The target was acyl carrier protein from Rhizobium.

Target sequence: MSMDIFYKLREILVEKAGKERSEIQFDTKLEELGIDSFDFIEFVFFVEDAFGIQLDINYNDVGGRLQTMGDVAKAVEGYVNAKASSQSVADQLPCAKSA

Starting binder sequence: SRSIKEVLKEIRDVLLEGGFSEENLREAKDYAKVIVKLAKEGPFSKEVKSLLLQLILMIPQMVREKGNVSEADKQRFRNLLLEILRIVENN

Co-folded model of the target and the binder:
Amino acid sequence: MSMDIFYKLREILVEKAGKERSEIQFDTKLEELGIDSFDFIEFVFFVEDAFGIQLDINYNDVGGRLQTMGDVAKAVEGYVNAKASSQSVADQLPCAKSA
Amino acid sequence: SRSIKEVLKEIRDVLLEGGFSEENLREAKDYAKVIVKLAKEGPFSKEVKSLLLQLILMIPQMVREKGNVSEADKQRFRNLLLEILRIVENN
Repeated sequence: MSMDIFYKLREILVEKAGKERSEIQFDTKLEELGIDSFDFIEFVFFVEDAFGIQLDINYNDVGGRLQTMGDVAKAVEGYVNAKASSQSVADQLPCAKSA
Repeated sequence: SRSIKEVLKEIRDVLLEGGFSEENLREAKDYAKVIVKLAKEGPFSKEVKSLLLQLILMIPQMVREKGNVSEADKQRFRNLLLEILRIVENN
């Protein structure tokens, strides 16, 4: 899951921010990408549209709890999983564990 | 091409005149995406960019509230937007 999300994040940066795919690895630090606060917000907007989610992530998280591309991928995974869990509960499919 | 002033006025019209409904907040978020692009490309001071950043960060937060935006947040957003418009109009 996190690696699949990372690959999508990398493609967004390549396509929308003109970054080289080779410069973006799972452990690449966000500070090394040469992005400022506006670049980061624009990236977040693209990610929200791509995954159909609403992120609560801002530039103040960069260098703190979000240091690498992997950290971003894990955060996005959290929002994706939360959305999927809500949809599962809404379906109200009981686990039929008979015998 | 749209100026940042014109896009900020669209946000004012949508939210301050139209209200902070979920639909209006989503429309304002689309304008915020344009503001981000214009702020990156424009020759704005660090002070103006900081104010724009604060404004833009409030919009996604208000979208998450799905039209249940507190009066305090509405007033903070209004004051910030009008301050930015005043600065941009005088420059």

All structures and outcomes described here were computed, and none was tested by experiment.

## Design 1: L52A+R64K

Both swaps lay in helix 3 of the starting binder, the first parent sequence (the best design at a given stage). L52 had grazed target F38, and R64 had rested against target D56. The design ranked worse. K64 formed a salt bridge with D56, but A52 lost touch with the target. Shortening the leucine may have cost more than the charge pair returned.

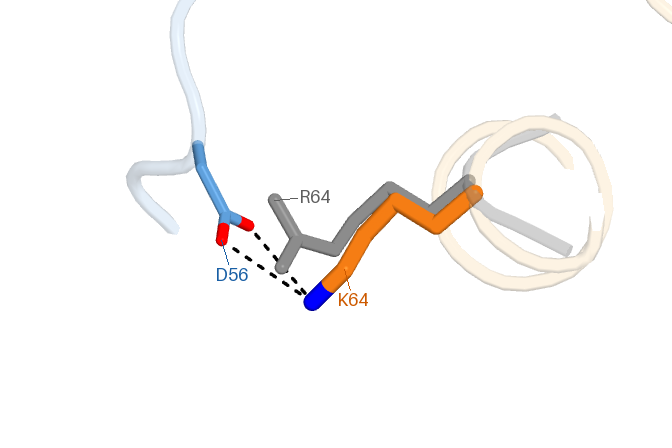
R64K beside target D56, with the old binder laid onto the new pose, the old side chain gray, the new one orange and target residues blue. In every panel, a dashed line is a polar contact in that particular model; the text goes by what most predictions agree on, which may be fewer bonds.

## Design 2: V36Y+K49M

V36, in helix 2, had lain against target E42 and F45, while K49, in helix 3, had met target F38. Predicted affinity was far lower, and no reliable binding arrangement emerged. A tyrosine ring may have been too large for the valine's space, although K49M could also have contributed.

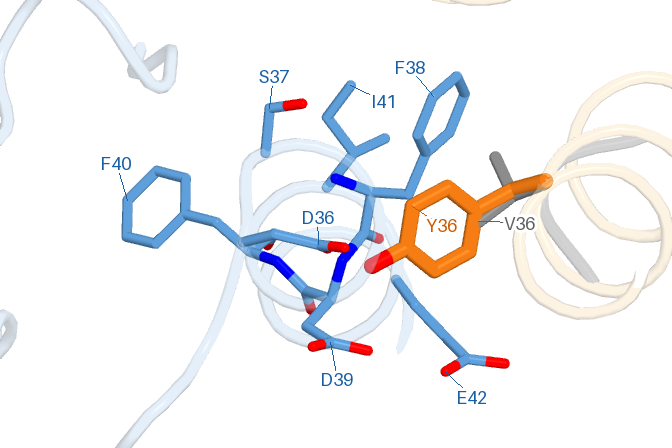
V36Y laid onto the earlier design's pose, near target F38, I41 and E42.

## Design 3: K29Y+L53Q+R64V

K29, in helix 2, had contacted target F45 and paired with target E48. In helix 3, L53 had covered target S37 and F38, and R64 had met target D56. The design ranked far worse and could not be placed with confidence. Losing a salt bridge and putting a polar amide beside F38 were both plausible causes.

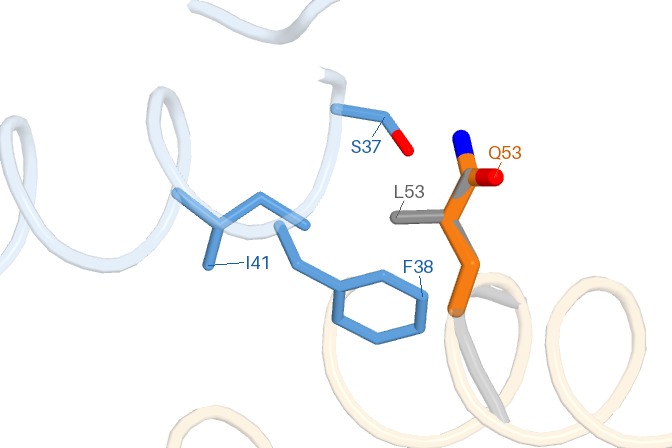
L53Q laid onto the earlier design's pose, with target S37, F38 and I41.

## Design 4: L25I+V36M

Within helix 2, L25 had made no lasting contact with the target, whereas V36 had touched target E42 and F45. A much weaker binder was expected, and its position was uncertain. As with tyrosine, a larger residue at binder position 36 may have caused crowding, though the branched I25 might also have disturbed the helix.

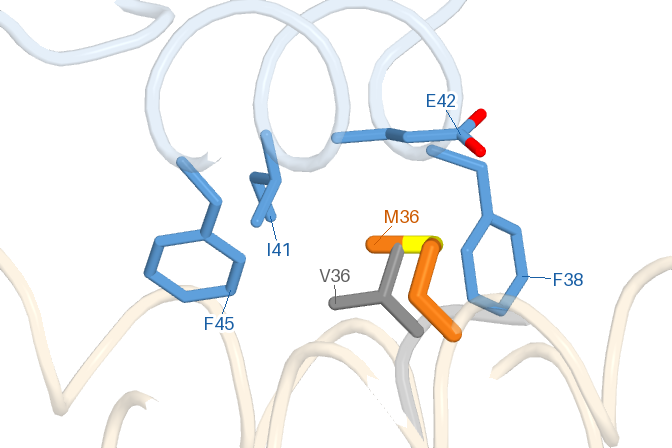
V36M with target F38, I41, E42 and F45.

## Design 5: A39M+L53M

A39 in helix 2 and L53 in helix 3 had both touched target F38, with L53 also reaching target S37. The pair was computed to be highly unfavorable, yielding no dependable model of the complex. Alanine close to an aromatic ring may leave little room for growth, but this design alone could not separate the methionines.

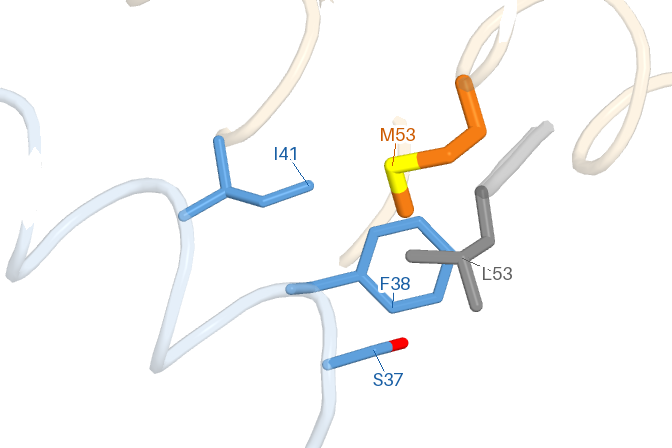
L53M with target S37, F38 and I41.

## Design 6: R26Y+L53M

R26, in helix 2, had lacked a stable target contact, and L53 had lain against target S37 and F38. The modelled interface improved, and this design became the parent sequence. M53 kept those partners and added target I41, Y26 settled against target Q54, and binder K29 gained a hydrogen bond to Q54. Flexible methionine probably suited the hydrophobic patch, though the credit could not be divided. Its acceptance here cast suspicion on A39M in design 5.

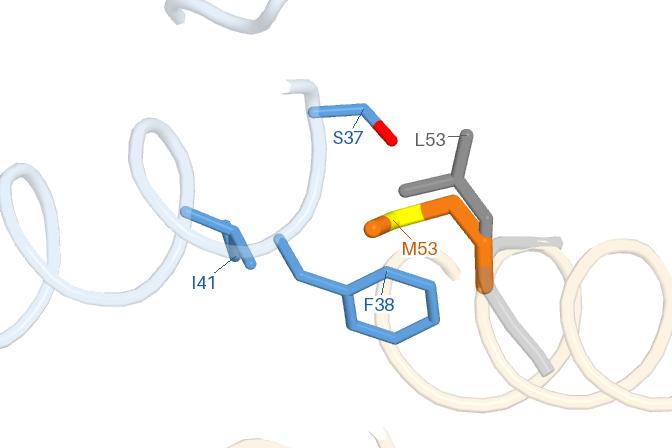
L53M beside target S37, F38 and I41.

## Design 7: K49R+M53R

In helix 3, K49 had touched target F38, and M53 had spanned target S37, F38 and I41. Predicted affinity fell far below that of the parent sequence. R49 kept F38 and added a salt bridge to target D36, but R53 retained only F38. The new charge pair apparently could not compensate for placing a charged group at a largely hydrophobic site.

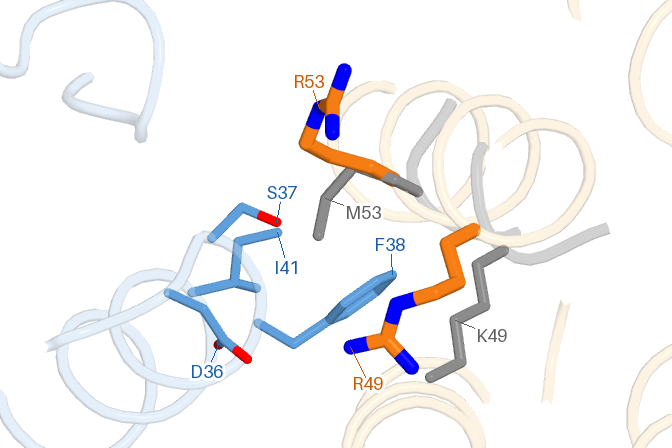
M53R and K49R with target D36, S37, F38 and I41.

## Design 8: K29H+Q61Y

K29 had leaned on target F45, with a salt bridge to target E48 and a hydrogen bond to target Q54. Q61, in helix 3, had no persistent partner on the target. This combination ranked far worse, and its placement was unreliable. Histidine is shorter than lysine and mostly neutral, but there were no dependable contacts to show what had caused the decline.

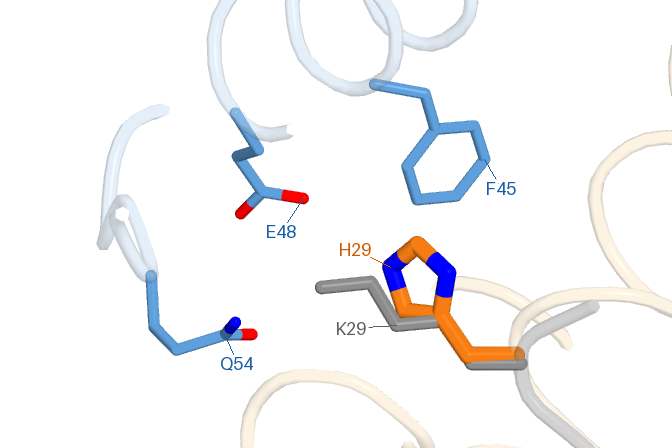
K29H laid onto the earlier design's pose, with target F45, E48 and Q54.

## Design 9: K29H+L57Q

K29 had engaged target F45, E48 and Q54, while L57, in helix 3, had rested on target I41. The modelled interface deteriorated sharply. H29 kept F45 and hydrogen-bonded to E48. Q57 touched I41 and target N58 and bonded to the backbone of target Y59. Elsewhere, binder V36 lost I41, and binder I56 and P60 both lost F45, suggesting that hydrophobic packing had loosened in this combination.

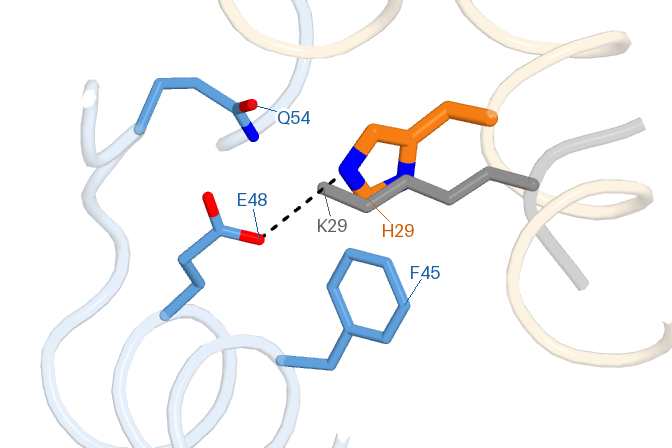
K29H with target F45, E48 and Q54.

## Design 10: K33W+K49W

K33, in helix 2, had lain along target F45 and formed a salt bridge with target D49, while K49 had met target F38. The design was expected to be a far weaker binder, and no convincing complex was obtained. The rigid tryptophans may not have fitted where flexible lysines had, and W33 could not replace the charge pair.

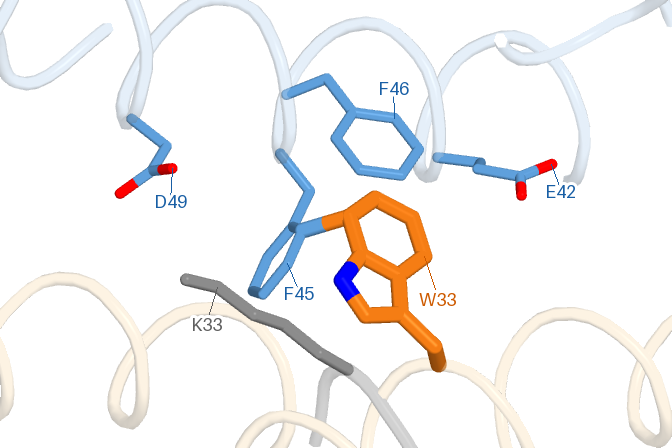
K33W with target E42, F45, F46 and D49.

## Design 11: L57Q+P60M

In helix 3, L57 had contacted target I41, and P60 had contacted target F45. Predicted affinity was higher, and both swaps entered the parent sequence. Q57 now lay against target N58, M60 kept F45, and binder R64 additionally reached target Q54. Methionine offers more hydrophobic surface than proline and restores a backbone hydrogen-bond donor to the helix. Either property might explain why L57Q fared better here than in design 9, although K29H was also absent.

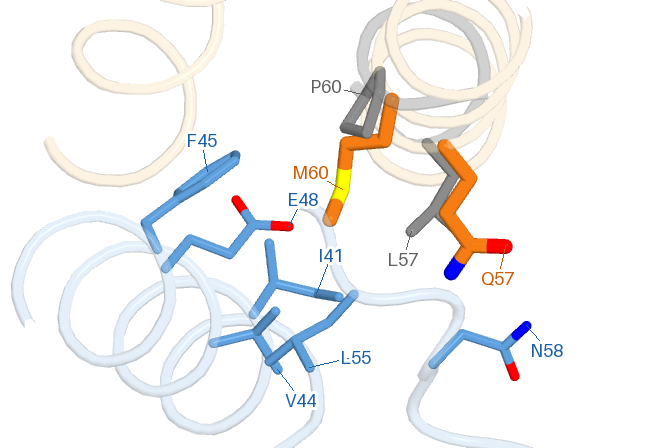
P60M and L57Q with target I41, V44, F45, E48, L55 and N58.

## Design 12: K29H+V63A

K29 had again engaged target F45, E48 and Q54, and V63, in helix 3, had rested against Q54. The pair was computed to be strongly unfavorable. H29 held F45 and hydrogen-bonded to E48 but lost Q54, which A63 only brushed. Weakening the hold on this target loop from both helices at once may have been costly.

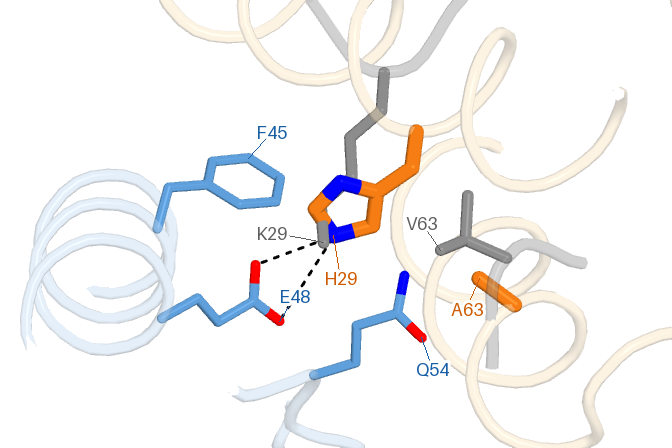
K29H and V63A with target F45, E48 and Q54.

## Design 13: A32M+K49M+R64Q

A32, in helix 2, had skimmed target F45, and K49 had touched target F38. R64 had met target Q54, bonded to the backbone of target L55 and paired with target D56. The design ranked worse than the parent sequence. M32 reached F45, M49 kept F38, and Q64 touched D56 and target Y79 without the arginine's polar bonds. Binder I56 lost F45, so M32 may have displaced existing packing, though no swap was isolated.

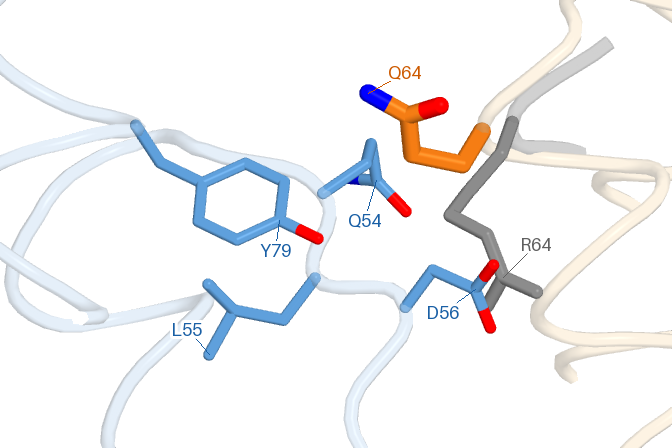
R64Q with target Q54, L55, D56 and Y79.

## Design 14: R64P+A72E

R64 had bound along the target loop from Q54 to D56, whereas A72, in helix 4, had made no regular target contact. Predicted affinity was lower. Neither new residue engaged the target, and binder I56 lost target F45, although binder Q57 gained a backbone hydrogen bond to target Y59. Beyond removing contacts, proline may have distorted helix 3.

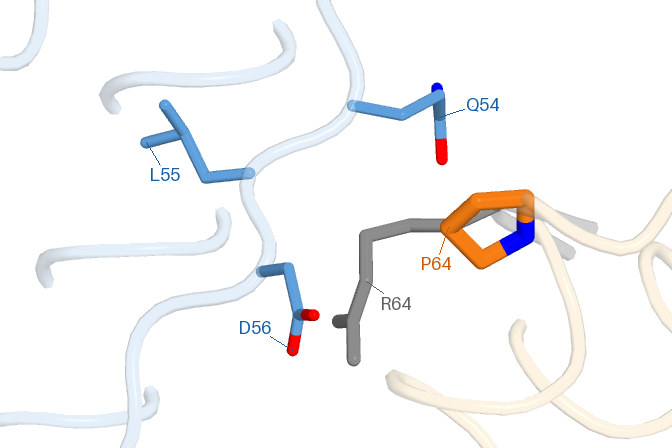
R64P with target Q54, L55 and D56.

## Design 15: V36S+A39I

In helix 2, V36 had contacted target F38, E42 and F45, and A39 had contacted F38. The modelled interface deteriorated greatly. S36 retained only F45, while I39 stayed on F38. Binder K29 lost F45 and target Q54, and binder K40 lost target D39. New contacts, including salt bridges from binder K33 to target E48 and binder R64 to target D61, did not compensate. A polar hollow at one position and added bulk at the other may have shifted the helix.

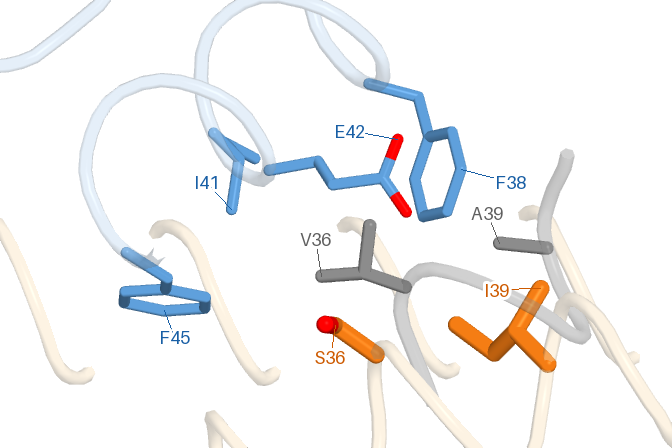
V36S and A39I with target F38, I41, E42 and F45.

## Design 16: K33A+M53L+Q57E

K33 had touched target F45 and paired with target D49, M53 had covered target S37, F38 and I41, and Q57 had met target N58. The result ranked far worse. A33 kept F45 without the salt bridge, L53 lost F38, and E57 only skirted target N58, Y59 and N60. Binder Y26 gained a hydrogen bond to target Q54 as binder K29 lost its own. Binder V36 and I56 lost F45, though I56 gained I41. Removing a positive charge and adding a negative one probably suited this acidic surface poorly.

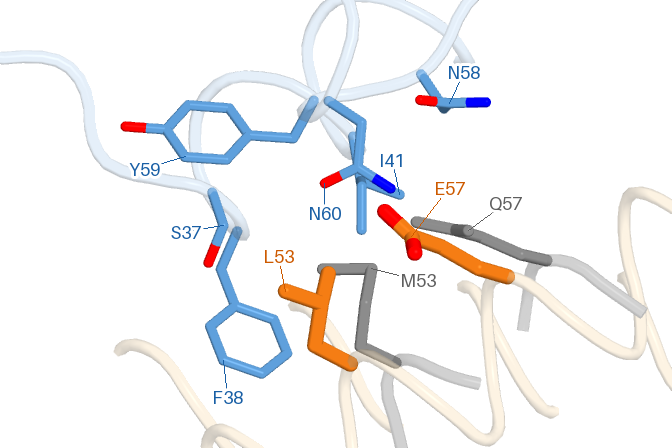
M53L and Q57E with target S37, F38, I41, N58, Y59 and N60.

## Design 17: K29H+Q61Y+R64A

K29 had engaged target F45, E48 and Q54, Q61 had lacked a consistent partner, and R64 had bound the target loop from Q54 to D56. A stronger binder was expected, and this design became the parent sequence. H29 kept F45 and hydrogen-bonded to E48, Y61 lay against D56, and A64 only grazed the loop. Binder Q57 bonded to the backbone of target Y59, and binder M60 reached target V44. K29H+Q61Y had ranked far worse in design 8, so context mattered. The small A64 may have made room for Y61, or the inherited Q57 and M60 may have supported the new arrangement.

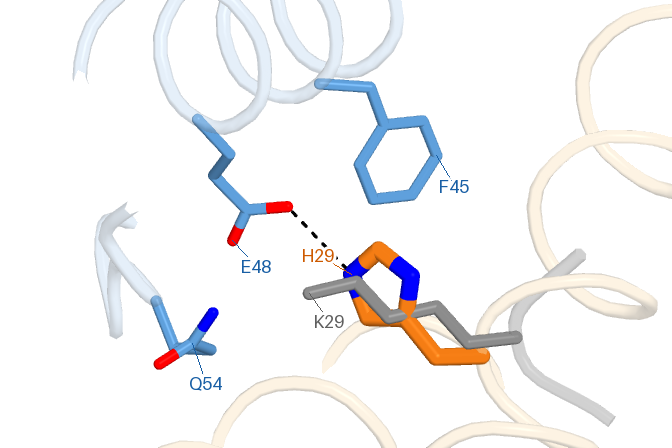
K29H beside target F45, E48 and Q54.

## Design 18: K33M+K40L+V63L

In helix 2, K33 had touched target F45 and paired with target D49, while K40 had touched target F38 and paired with target D39 and E42. V63 had met target Q54. Predicted affinity was much lower. M33, L40 and L63 kept F45, F38 and Q54, respectively, but the lysines' salt bridges vanished, which was the likeliest cause.

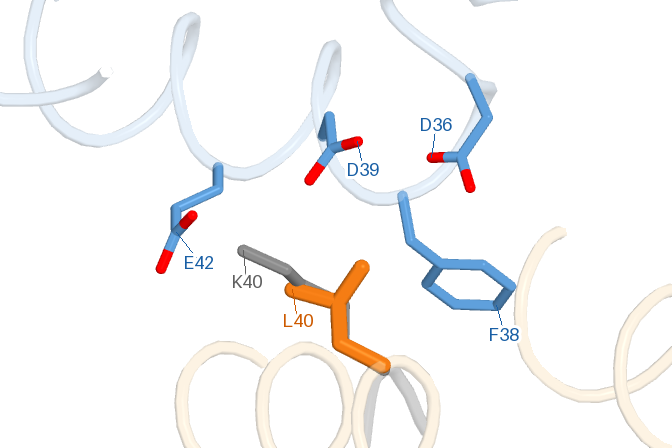
K40L with target D36, F38, D39 and E42.

## The final binder and the target's preferences

Design 17 was the best overall. It carried R26Y+K29H+L53M+L57Q+P60M+Q61Y+R64A, ranked far better than the starting binder and had a confidently predicted interface.

Final binder sequence: SRSIKEVLKEIRDVLLEGGFSEENLYEAHDYAKVIVKLAKEGPFSKEVKSLLMQLIQMIMYMVAEKGNVSEADKQRFRNLLLEILRIVENN

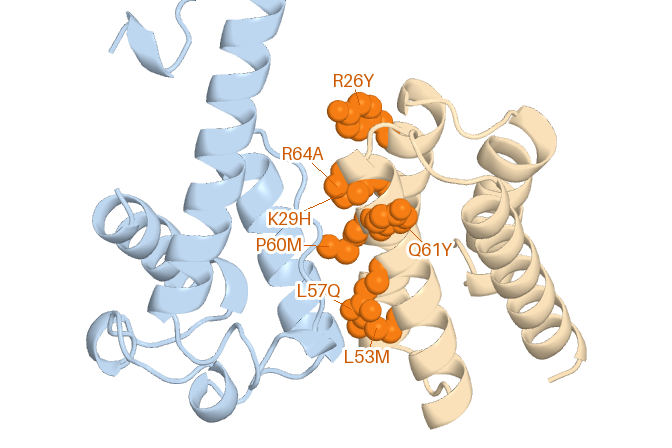
The whole final complex, with the target pale blue, the binder pale orange and side chains that differ from the start as orange spheres.

The predictions favored close hydrophobic packing over target F38, I41, V44 and F45. Binder helix 2 supplied the compact V36 and A39, and helix 3 supplied M53, I56 and M60. Around this patch, they favored binder K33 and K40, whose stems touched the aromatic rings while their charges met target D49, D39 and E42. Binder K49 remained beside F38. Along the target loop, the preferred binder set Y26 and V63 against Q54, Y61 against D56, and the neutral, polar Q57 by N58 and the Y59 backbone. Binder H29, bonded to target E48, was favored only in the final combination with Y61 and A64.

The predictions disfavored designs that enlarged binder positions 36 or 39, made positions 36 or 53 polar, removed the charge at 33 or 40, or introduced glutamate at 57 or proline at 64. Because swaps always came in groups, these preferences remained inferences. They pointed to a snug hydrophobic center flanked by lysines, with added salt bridges offering little when that packing was lost.